Target, HTH cro/C1-type domain-containing protein from Bacillales: MGKIKSNLHILMGEKKIRSINQLSKDTGISRPTLTRIYNDQSDRIEFETIYKLCNFFECSIGELFTIVEDDQE

Starting antibody Fv, with heavy chain (HC) and light chain (LC) each numbered sequentially: VH: EVQLVESGGGVVQPGRSLRLSCAASGFPFDFFQMHWVRQAPGRGLEWVAVIYLGGGTAHYVDSVKGRFTISRDNSKNTLYLQMNSLRAEDTAVYFCASLFSNPLIAKVYWGQGTLVTVSS VL: DIQMTQSPSSLSASVGDRVTITCRASQSVGNDLNWYQQKPGKAPNLLIFAASRLHSGVPSRFSGSGSGTEFTLTISSLQPEDFAAYYCLQKDIGLSTFGQGTRLEIK

This is the structural model for those sequences.
């Protein structure tokens, strides 16, 4: 079954953002929201949050999230 | 229509202060990191400062550290630059700008600038 | 701290000429480089972002190339409206740096 995975950890590494707390300060997005995204625990995400993250990391939505088919690797 | 309108420039003596404002409209201001860029008459562009979306993180070019403070009020769609201890070399047109955007949108906005002249 | 060295500092050319402007970074910036055009008395306009992507509404005679430390802006056939100043801008974590600029003048 397909699953949406966050690449937030990769993007944070590339931009040298060392913590969720720092990312929250930089973006104004709440720590609980960022933690859920980071840990692949979000059931839903506001479009505003996606837009802010894509603008901050200067990335596309597809660079922020991927669909993964574990059985099809 | 997107607009960035700077204000607060003027002629001041060295050592004095000015506060610049940049009023934004026509785009979701709080989704963008915002910058100040300056240009001395007849000279090139110099990046001055950035403030990130949340307003809690800012960075400055070395020549203004400790003298200038960038800030934003996302509820008023306004960017600020507090300039203290002004020097003659701070004389420039000051632009507010977004400078960067994500690769899909590639939207970059600039104001028209406000002139700051520091002279005795 | 990344230094951006832009060359040439000035260039004289005729309408129809092919022009190349170069920026070198003191260390790799990947493709995190923009090119701006500025006409006298006006704010800069974005031409190229991400080293090679043409900004919306910019004529196709403009192109960008390069990655890492060496970047090139090319104008394939100069038009009268292209006589202006050109700047590269690199982004870094926290800091951004303009090149010194290239003044493109009519011959």
């Amino acid at each position: 079954m397909g699953k949406i995975k966050s690449n937030l950890h990769i993007l944070m590494g590339e931009k040298k953002i060392r913590s969720i707390n720092q990312l929250s300060k930089d973006t104004g997005i709440s720590r609980p929201t960022l933690t859920r995204i980071y840990n692949d625990q979000s059931d839903r995400i506001e479009f505003e949050t996606i837009y802010k993250l894509c603008n901050f990391f200067e990335c596309s939505i597809g660079e922020l999230f991927t669909i993964v088919e574990d059985d099809q690797e | 229509e997107v607009q960035l309108v700077e204000s607060g420039g003027g002629v001041v003596q060295p050592g004095r202060s000015l506060r610049l404002s940049c009023a934004a409209s026509g785009f979701p201001f709080d989704f963008f990191q915002m910058h100040w860029v300056r240009q001395a008459p007849g000279r090139g562009l110099e990046w001055v400062a950035v403030i990130y979306l949340g307003g809690g993180t800012a960075h400055y070019v070395d020549s203004v550290k400790g003298r200038f403070t960038i800030s934003r009020d996302n509820s008023k769609n306004t960017l600020y630059l507090q300039m203290n201890s002004l020097r003659a070399e701070d004389t420039a047109v000051y632009f507010c700008a977004s400078l960067f955007s994500n690769p899909l949108i590639a939207k970059v906005y600039w104001g028209q600038g406000t002139l700051v002249t520091v002279s005795s | 701290d990344i230094q951006m060295t832009q060359s040439p500092s000035s260039l004289s050319a005729s309408v129809g000429d092919r022009v190349t402007i170069t920026c070198r970074a003191s260390q790799s910036v990947g493709n995190d480089l923009n090119w701006y055009q500025q006409k006298p008395g006006k704010a800069p306009n974005l031409l190229i972002f991400a080293a090679s992507r043409l900004h919306s509404g910019v004529p196709s005679r403009f192109s960008g190339s390069g990655s890492g430390t060496e970047f090139t802006l090319t104008i394939s056939s100069l038009q009268p409206e292209d006589f202006a100043a050109y700047y590269c801008l690199q982004k870094d974590i926290g800091l951004s740096t303009f090149g010194q600029g290239t003044r493109l003048e009519i011959k």

All structures and outcomes here came from computational prediction, and none was measured in an assay.

## HC P28L and T57K

Combining HC P28L in CDR-H1 with HC T57K in CDR-H2 made the modelled interface deteriorate sharply. In the parent sequence, HC P28 grazed target Y51 and HC T57 hydrogen-bonded to target D26. The mutant could not be placed reliably on the target, so its contacts were unknown and neither mutation could be singled out.

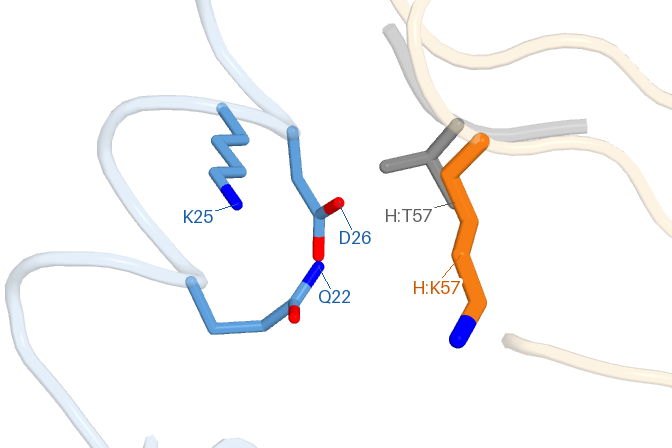
HC T57K near target Q22, K25 and D26, with the old side chain gray, the new one orange and target residues blue. In every panel, a dashed line is a polar contact in that particular model; the discussion ignores those that don't recur across predictions.

## HC Y52I and G54A

Predicted affinity decreased with HC Y52I and G54A, both in CDR-H2. Isoleucine still lay against target D26 and F56, as the tyrosine had. HC G54 had formed a backbone-to-backbone hydrogen bond with target D26, whereas alanine only brushed the target from K25 to G28. Losing that bond, the aromatic ring or both may have been responsible.

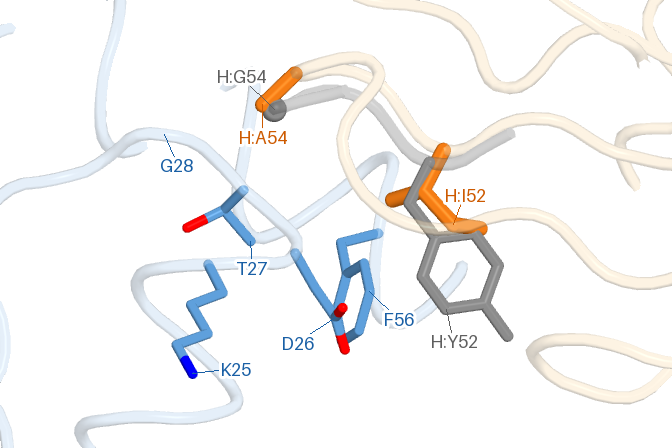
HC G54A and Y52I with target K25, D26, T27, G28 and F56.

## HC F31L and G54S

HC F31L in CDR-H1, paired with HC G54S, was expected to hurt binding. The original HC F31 rested on E48, Y51 and K52 of a target helix and hydrogen-bonded through its backbone to target N55, while HC G54 held the backbone of target D26. The mutant's placement was too uncertain to show what became of these contacts.

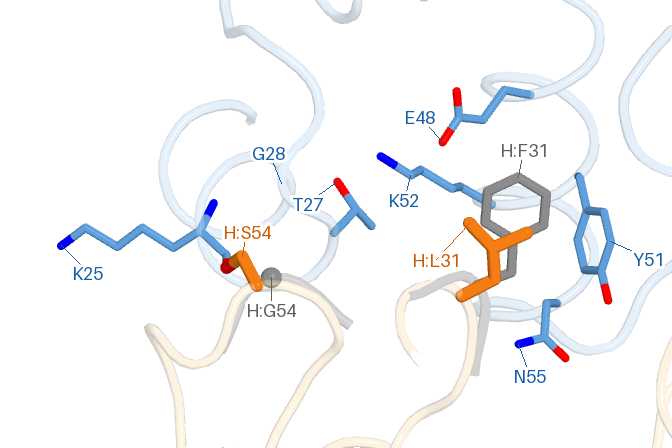
HC F31L and G54S with target residues including K25, E48, Y51, K52 and N55.

## HC Y52M and LC G30F

The modelled interface deteriorated when HC Y52M was combined with LC G30F in CDR-L1. Methionine kept the tyrosine's contacts with target D26 and F56, and LC position 30 had no consistent target contact before or after. Elsewhere, LC K91 stopped packing against target E58. A flexible methionine may have fitted less snugly than a ring, but the two mutations were not separated.

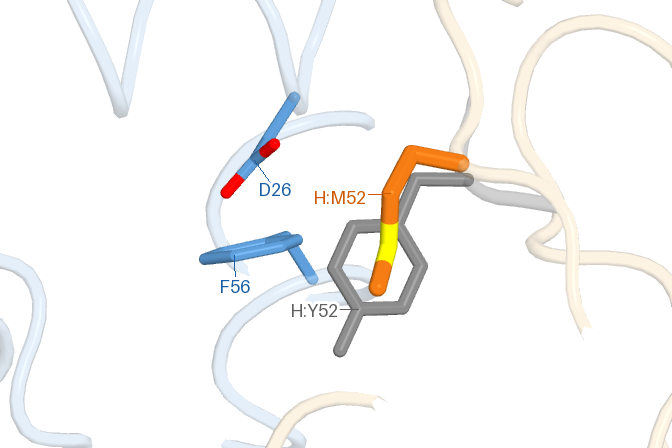
HC Y52M beside target D26 and F56.

## HC G54S and G56A

With HC G54S and G56A in CDR-H2, predicted affinity increased greatly. Serine preserved the backbone bond to target D26 and added a hydrogen bond to the backbone of target K25. HC A56, like the glycine before it, only skimmed target K25.

A small hydroxyl side chain is well suited to bonding with exposed backbone, and replacing glycines can steady a loop. Neither mutation could take the credit alone, however, and HC G54S had fared poorly alongside HC F31L. This mutant became the parent sequence.

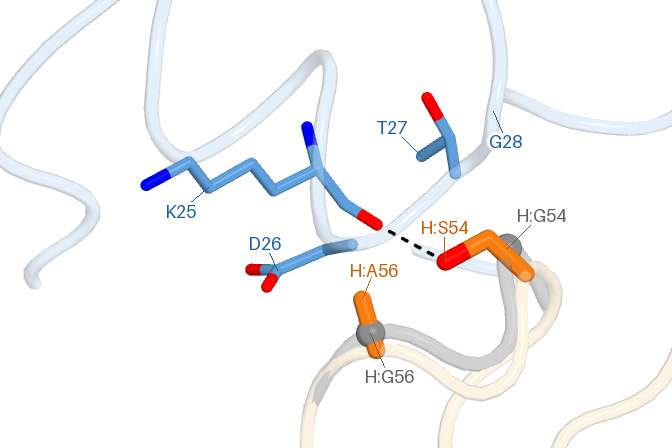
HC G54S and G56A next to target K25, D26, T27 and G28.

## LC K91H

LC K91H in CDR-L3 improved the modelled interface. The lysine had formed a salt bridge with E58, in a target loop. Histidine both hydrogen-bonded to that glutamate and packed against it, and LC I93 gained contact with it too. A compact polar ring may have fitted here better than a flexible charged chain, especially as lysine had started out near the like charge of target K15. The mutation joined HC G54S and G56A in the parent sequence.

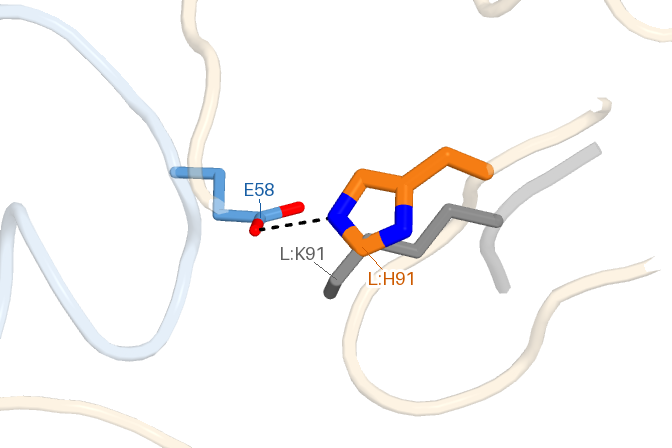
LC K91H beside target E58.

## HC Y52N

A large decrease in predicted affinity followed HC Y52N. The tyrosine had spanned target D26 and F56; asparagine made a hydrogen bond to D26 but no longer reached F56. HC L53 also lost its backbone bond to target D26, and HC T57 its packing there. The new bond apparently could not replace a large side chain that contacted the target and perhaps braced CDR-H2.

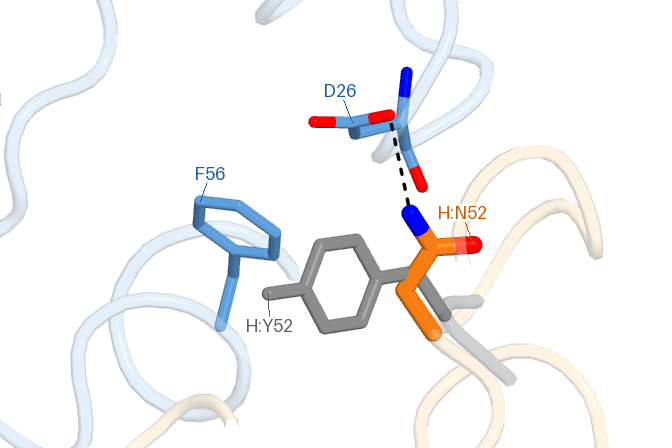
HC Y52N with target D26 and F56.

## HC F100Q

In CDR-H3, HC F100Q was expected to hurt binding. Phenylalanine had lain against target N55 and E58, which glutamine only grazed. The hydrogen bonds from HC Q33 to the backbone of target F56 and from HC N102 to that of target C59 also disappeared. In this setting, glutamine seemed unable to replace the ring's broad packing surface.

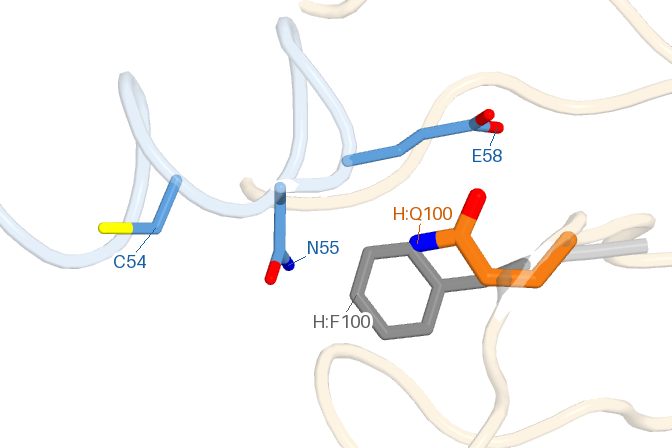
HC F100Q near target C54, N55 and E58.

## HC S101V

HC S101V, also in CDR-H3, decreased predicted affinity. Serine had made only marginal contact with target E58, and valine had no persistent contact at all. HC Q33 and N102 again lost their bonds to the target backbone. With so little direct contact at stake, the effect was probably indirect, perhaps through the shape of the loop.

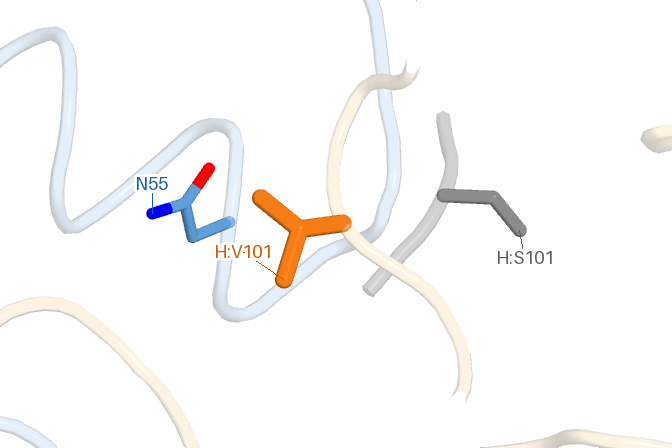
HC S101V near target N55, with the old binder laid onto the new pose.

## HC Q33N

Predicted affinity was essentially unchanged by HC Q33N in CDR-H1. The shorter amide gave up glutamine's hydrogen bond to the backbone of target F56, and HC N102 lost its bond and packing with target C59. Meanwhile, HC S54 gained a bond to the backbone of target D26. Either this compensated or the lost bonds mattered little, so their loss was an incomplete explanation for the previous two mutants. The parent sequence was kept.

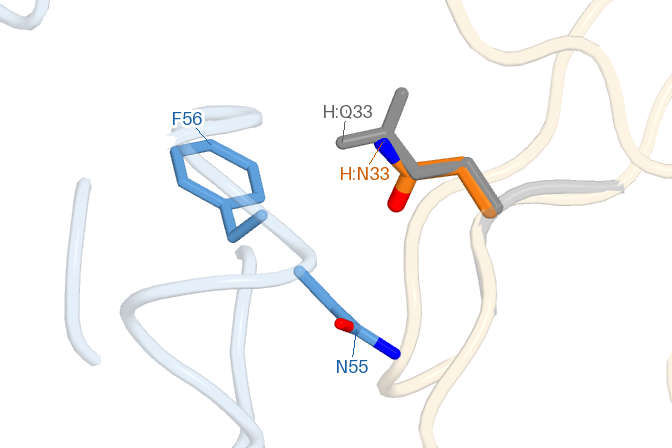
HC Q33N near target N55 and F56.

## HC F100Q and P103R

Together, HC F100Q and P103R in CDR-H3 left the modelled interface about as good as before. This time glutamine packed against target N55 and hydrogen-bonded to its backbone, though it lacked phenylalanine's packing with target E58. HC P103 had brushed target E58 and E63, and arginine brushed only E63. LC I93 gained a backbone bond to target E58, while LC H91 lost its packing there.

Since HC F100Q alone had been unfavorable, arginine appeared to offset it, possibly by repositioning the loop or through attraction to this acidic patch. The pair was not carried forward.

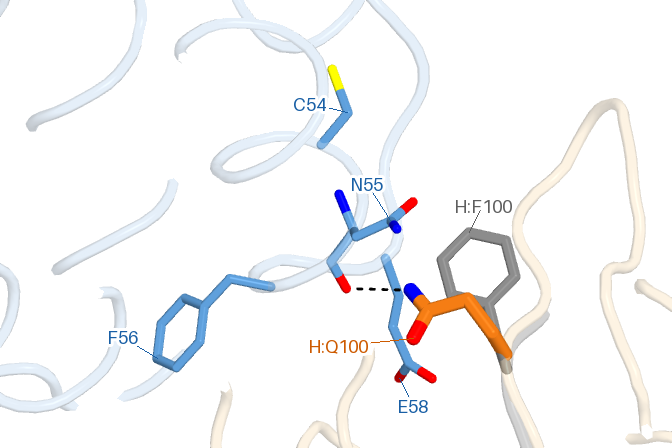
HC F100Q with target C54, N55, F56 and E58.

## HC F100Q and LC H91K

Pairing HC F100Q with the reversion LC H91K made the modelled interface deteriorate. Glutamine largely withdrew from target N55 and E58, and lysine traded histidine's hydrogen bond and packing for a salt bridge to E58. HC N102 lost its hold on target E58 and C59, although HC S101 and I105 gained contacts there. The restored charge pair evidently did not make up for the missing rings.

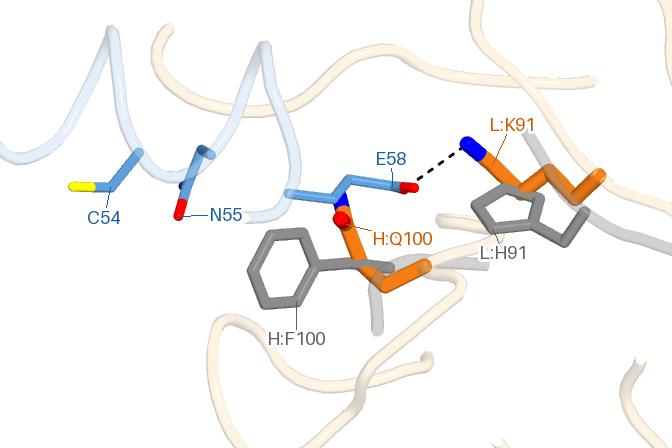
HC F100Q and LC H91K near target C54, N55 and E58.

## HC S101V and LC D32N

HC S101V together with LC D32N in CDR-L1 was expected to hurt binding severely. Old and new residues alike only skimmed the target, at E58 for HC position 101 and at K15 for LC position 32. HC Q33 and L53 lost their interactions with target F56, and CDR-H3 rearranged its contacts. The drop was larger than for HC S101V alone, suggesting that the negative charge near target K15 had been useful.

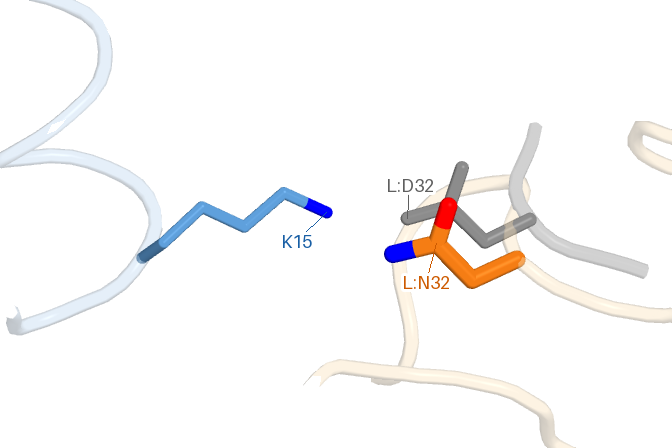
LC D32N near target K15.

## HC S101A

Predicted affinity decreased steeply with HC S101A. Alanine grazed target E58 just as serine had, but HC F100 came away from target N55, and HC N102 shifted from target E58 toward C54 and N55. HC Q33 lost its bond to target F56, while HC D30 gained a salt bridge with target K52. Because both alanine and valine were unfavorable, the missing hydroxyl was a likelier cause than size; it may have helped organize CDR-H3.

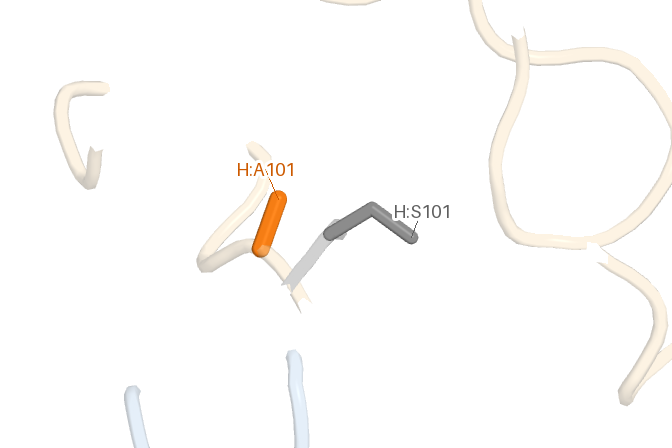
HC S101A, with no target residue close enough to be drawn.

## HC P103R and LC H91K

The combination of HC P103R and LC H91K had no clear effect on predicted affinity. Arginine kept only proline's faint contact with target E63. Lysine again formed a salt bridge with target E58 in place of histidine's bond and packing, and LC I93 lost contact with that glutamate. As histidine had previously outperformed lysine, arginine may once more have offset a loss, though its contacts did not show how. The parent sequence stayed the same.

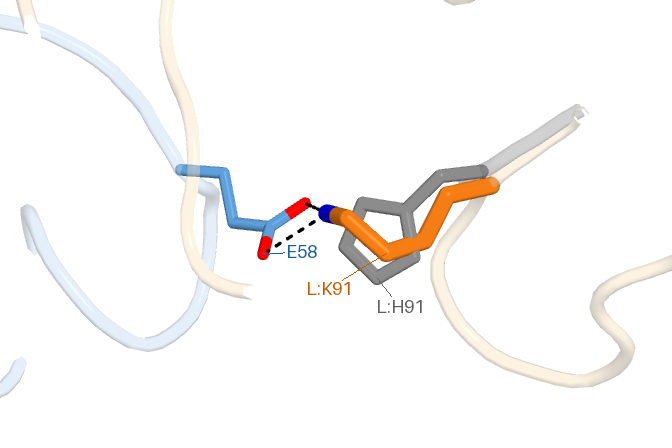
LC H91K next to target E58.

## HC Y52T

The modelled interface deteriorated markedly with HC Y52T. Threonine retained tyrosine's contact with target D26 but fell short of F56. Packing was also lost between HC T57 and target D26, HC P28 and target Y51, and HC F100 and target N55. As with asparagine, a short polar side chain seemed unable to fill this position.

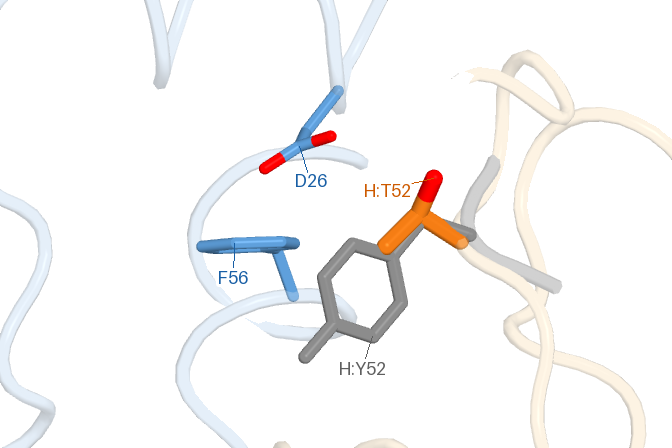
HC Y52T beside target D26 and F56.

## LC H91K and L95S

LC H91K and L95S, both in CDR-L3, were expected to hurt binding. Lysine swapped histidine's bond and packing for the salt bridge with target E58, and neither leucine nor serine at LC position 95 consistently touched the target. HC L53 lost contact with target F56, and HC N102 lost its packing with target E58 and bond to C59. The result fitted the earlier preference for histidine, although LC L95S could have contributed indirectly.

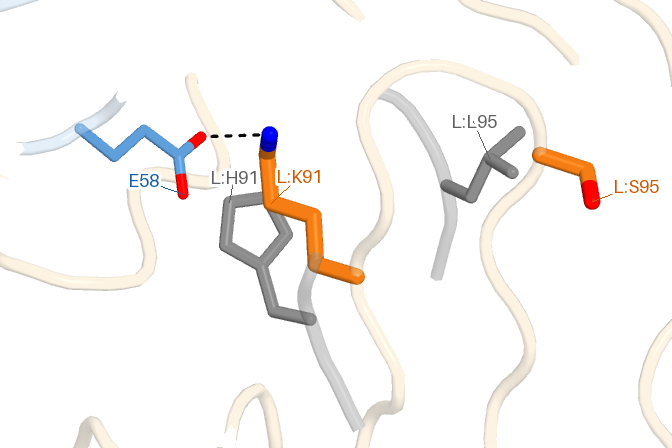
LC H91K and L95S with target E58.

## HC F31L and Y52F

HC F31L combined with HC Y52F greatly decreased predicted affinity. Leucine kept the packing against target E48, Y51 and K52 and the backbone bond to N55, while the new phenylalanine still met target D26 and F56. Nearby, HC P28 lost contact with target Y51, HC L53 with target F56, and HC N102 its packing with target C59. The mutated residues' own contacts did not explain the drop, and the smaller leucine, the missing tyrosine hydroxyl or both may have loosened the surrounding fit.

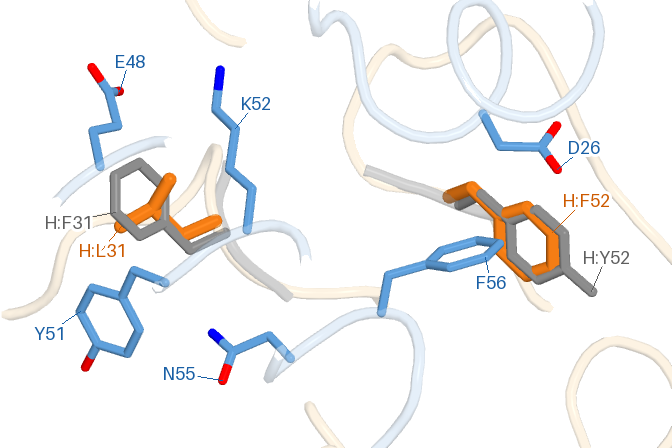
HC F31L and Y52F with target D26, E48, Y51, K52, N55 and F56.

## Overall design and target preferences

The best design carried HC G54S, HC G56A and LC K91H, and its confidently modelled interface was greatly improved over the start.

Final sequence: VH: EVQLVESGGGVVQPGRSLRLSCAASGFPFDFFQMHWVRQAPGRGLEWVAVIYLSGATAHYVDSVKGRFTISRDNSKNTLYLQMNSLRAEDTAVYFCASLFSNPLIAKVYWGQGTLVTVSS VL: DIQMTQSPSSLSASVGDRVTITCRASQSVGNDLNWYQQKPGKAPNLLIFAASRLHSGVPSRFSGSGSGTEFTLTISSLQPEDFAAYYCLQHDIGLSTFGQGTRLEIK

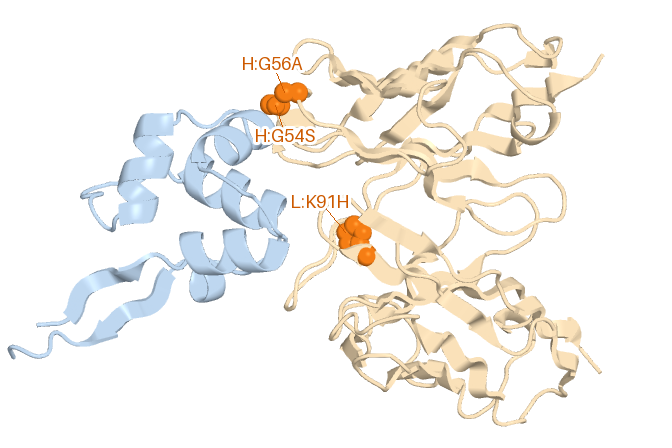
The whole final complex, with the target pale blue, the binder pale orange and side chains that differ from the start as orange spheres.

The predictions favored large hydrophobic side chains over the target's helices: HC F31 against target E48, Y51 and K52, HC Y52 across target D26 and F56, and HC L53 against target T27, K52 and F56. Around target K25 and D26, they favored hydrogen bonds from the CDR-H2 backbone and from the small hydroxyl residues HC S54 and T57, with the serine gain seen only alongside HC A56.

At target E58, close packing combined with a hydrogen bond was preferred to a salt bridge alone. LC H91 supplied both, with HC F100, HC N102 and LC I93 adding packing. Target K15 formed a salt bridge with LC D92, and the predictions hinted that the nearby acidic LC D32 was also worth keeping.

The clearest changes to avoid were short polar residues at HC position 52 and nonpolar replacements for HC S101, despite its slight contact. Both mutants containing HC F31L also fared poorly. HC Q33N was tolerated, whereas HC F100Q and LC H91K broke even only alongside HC P103R, which was never tried alone.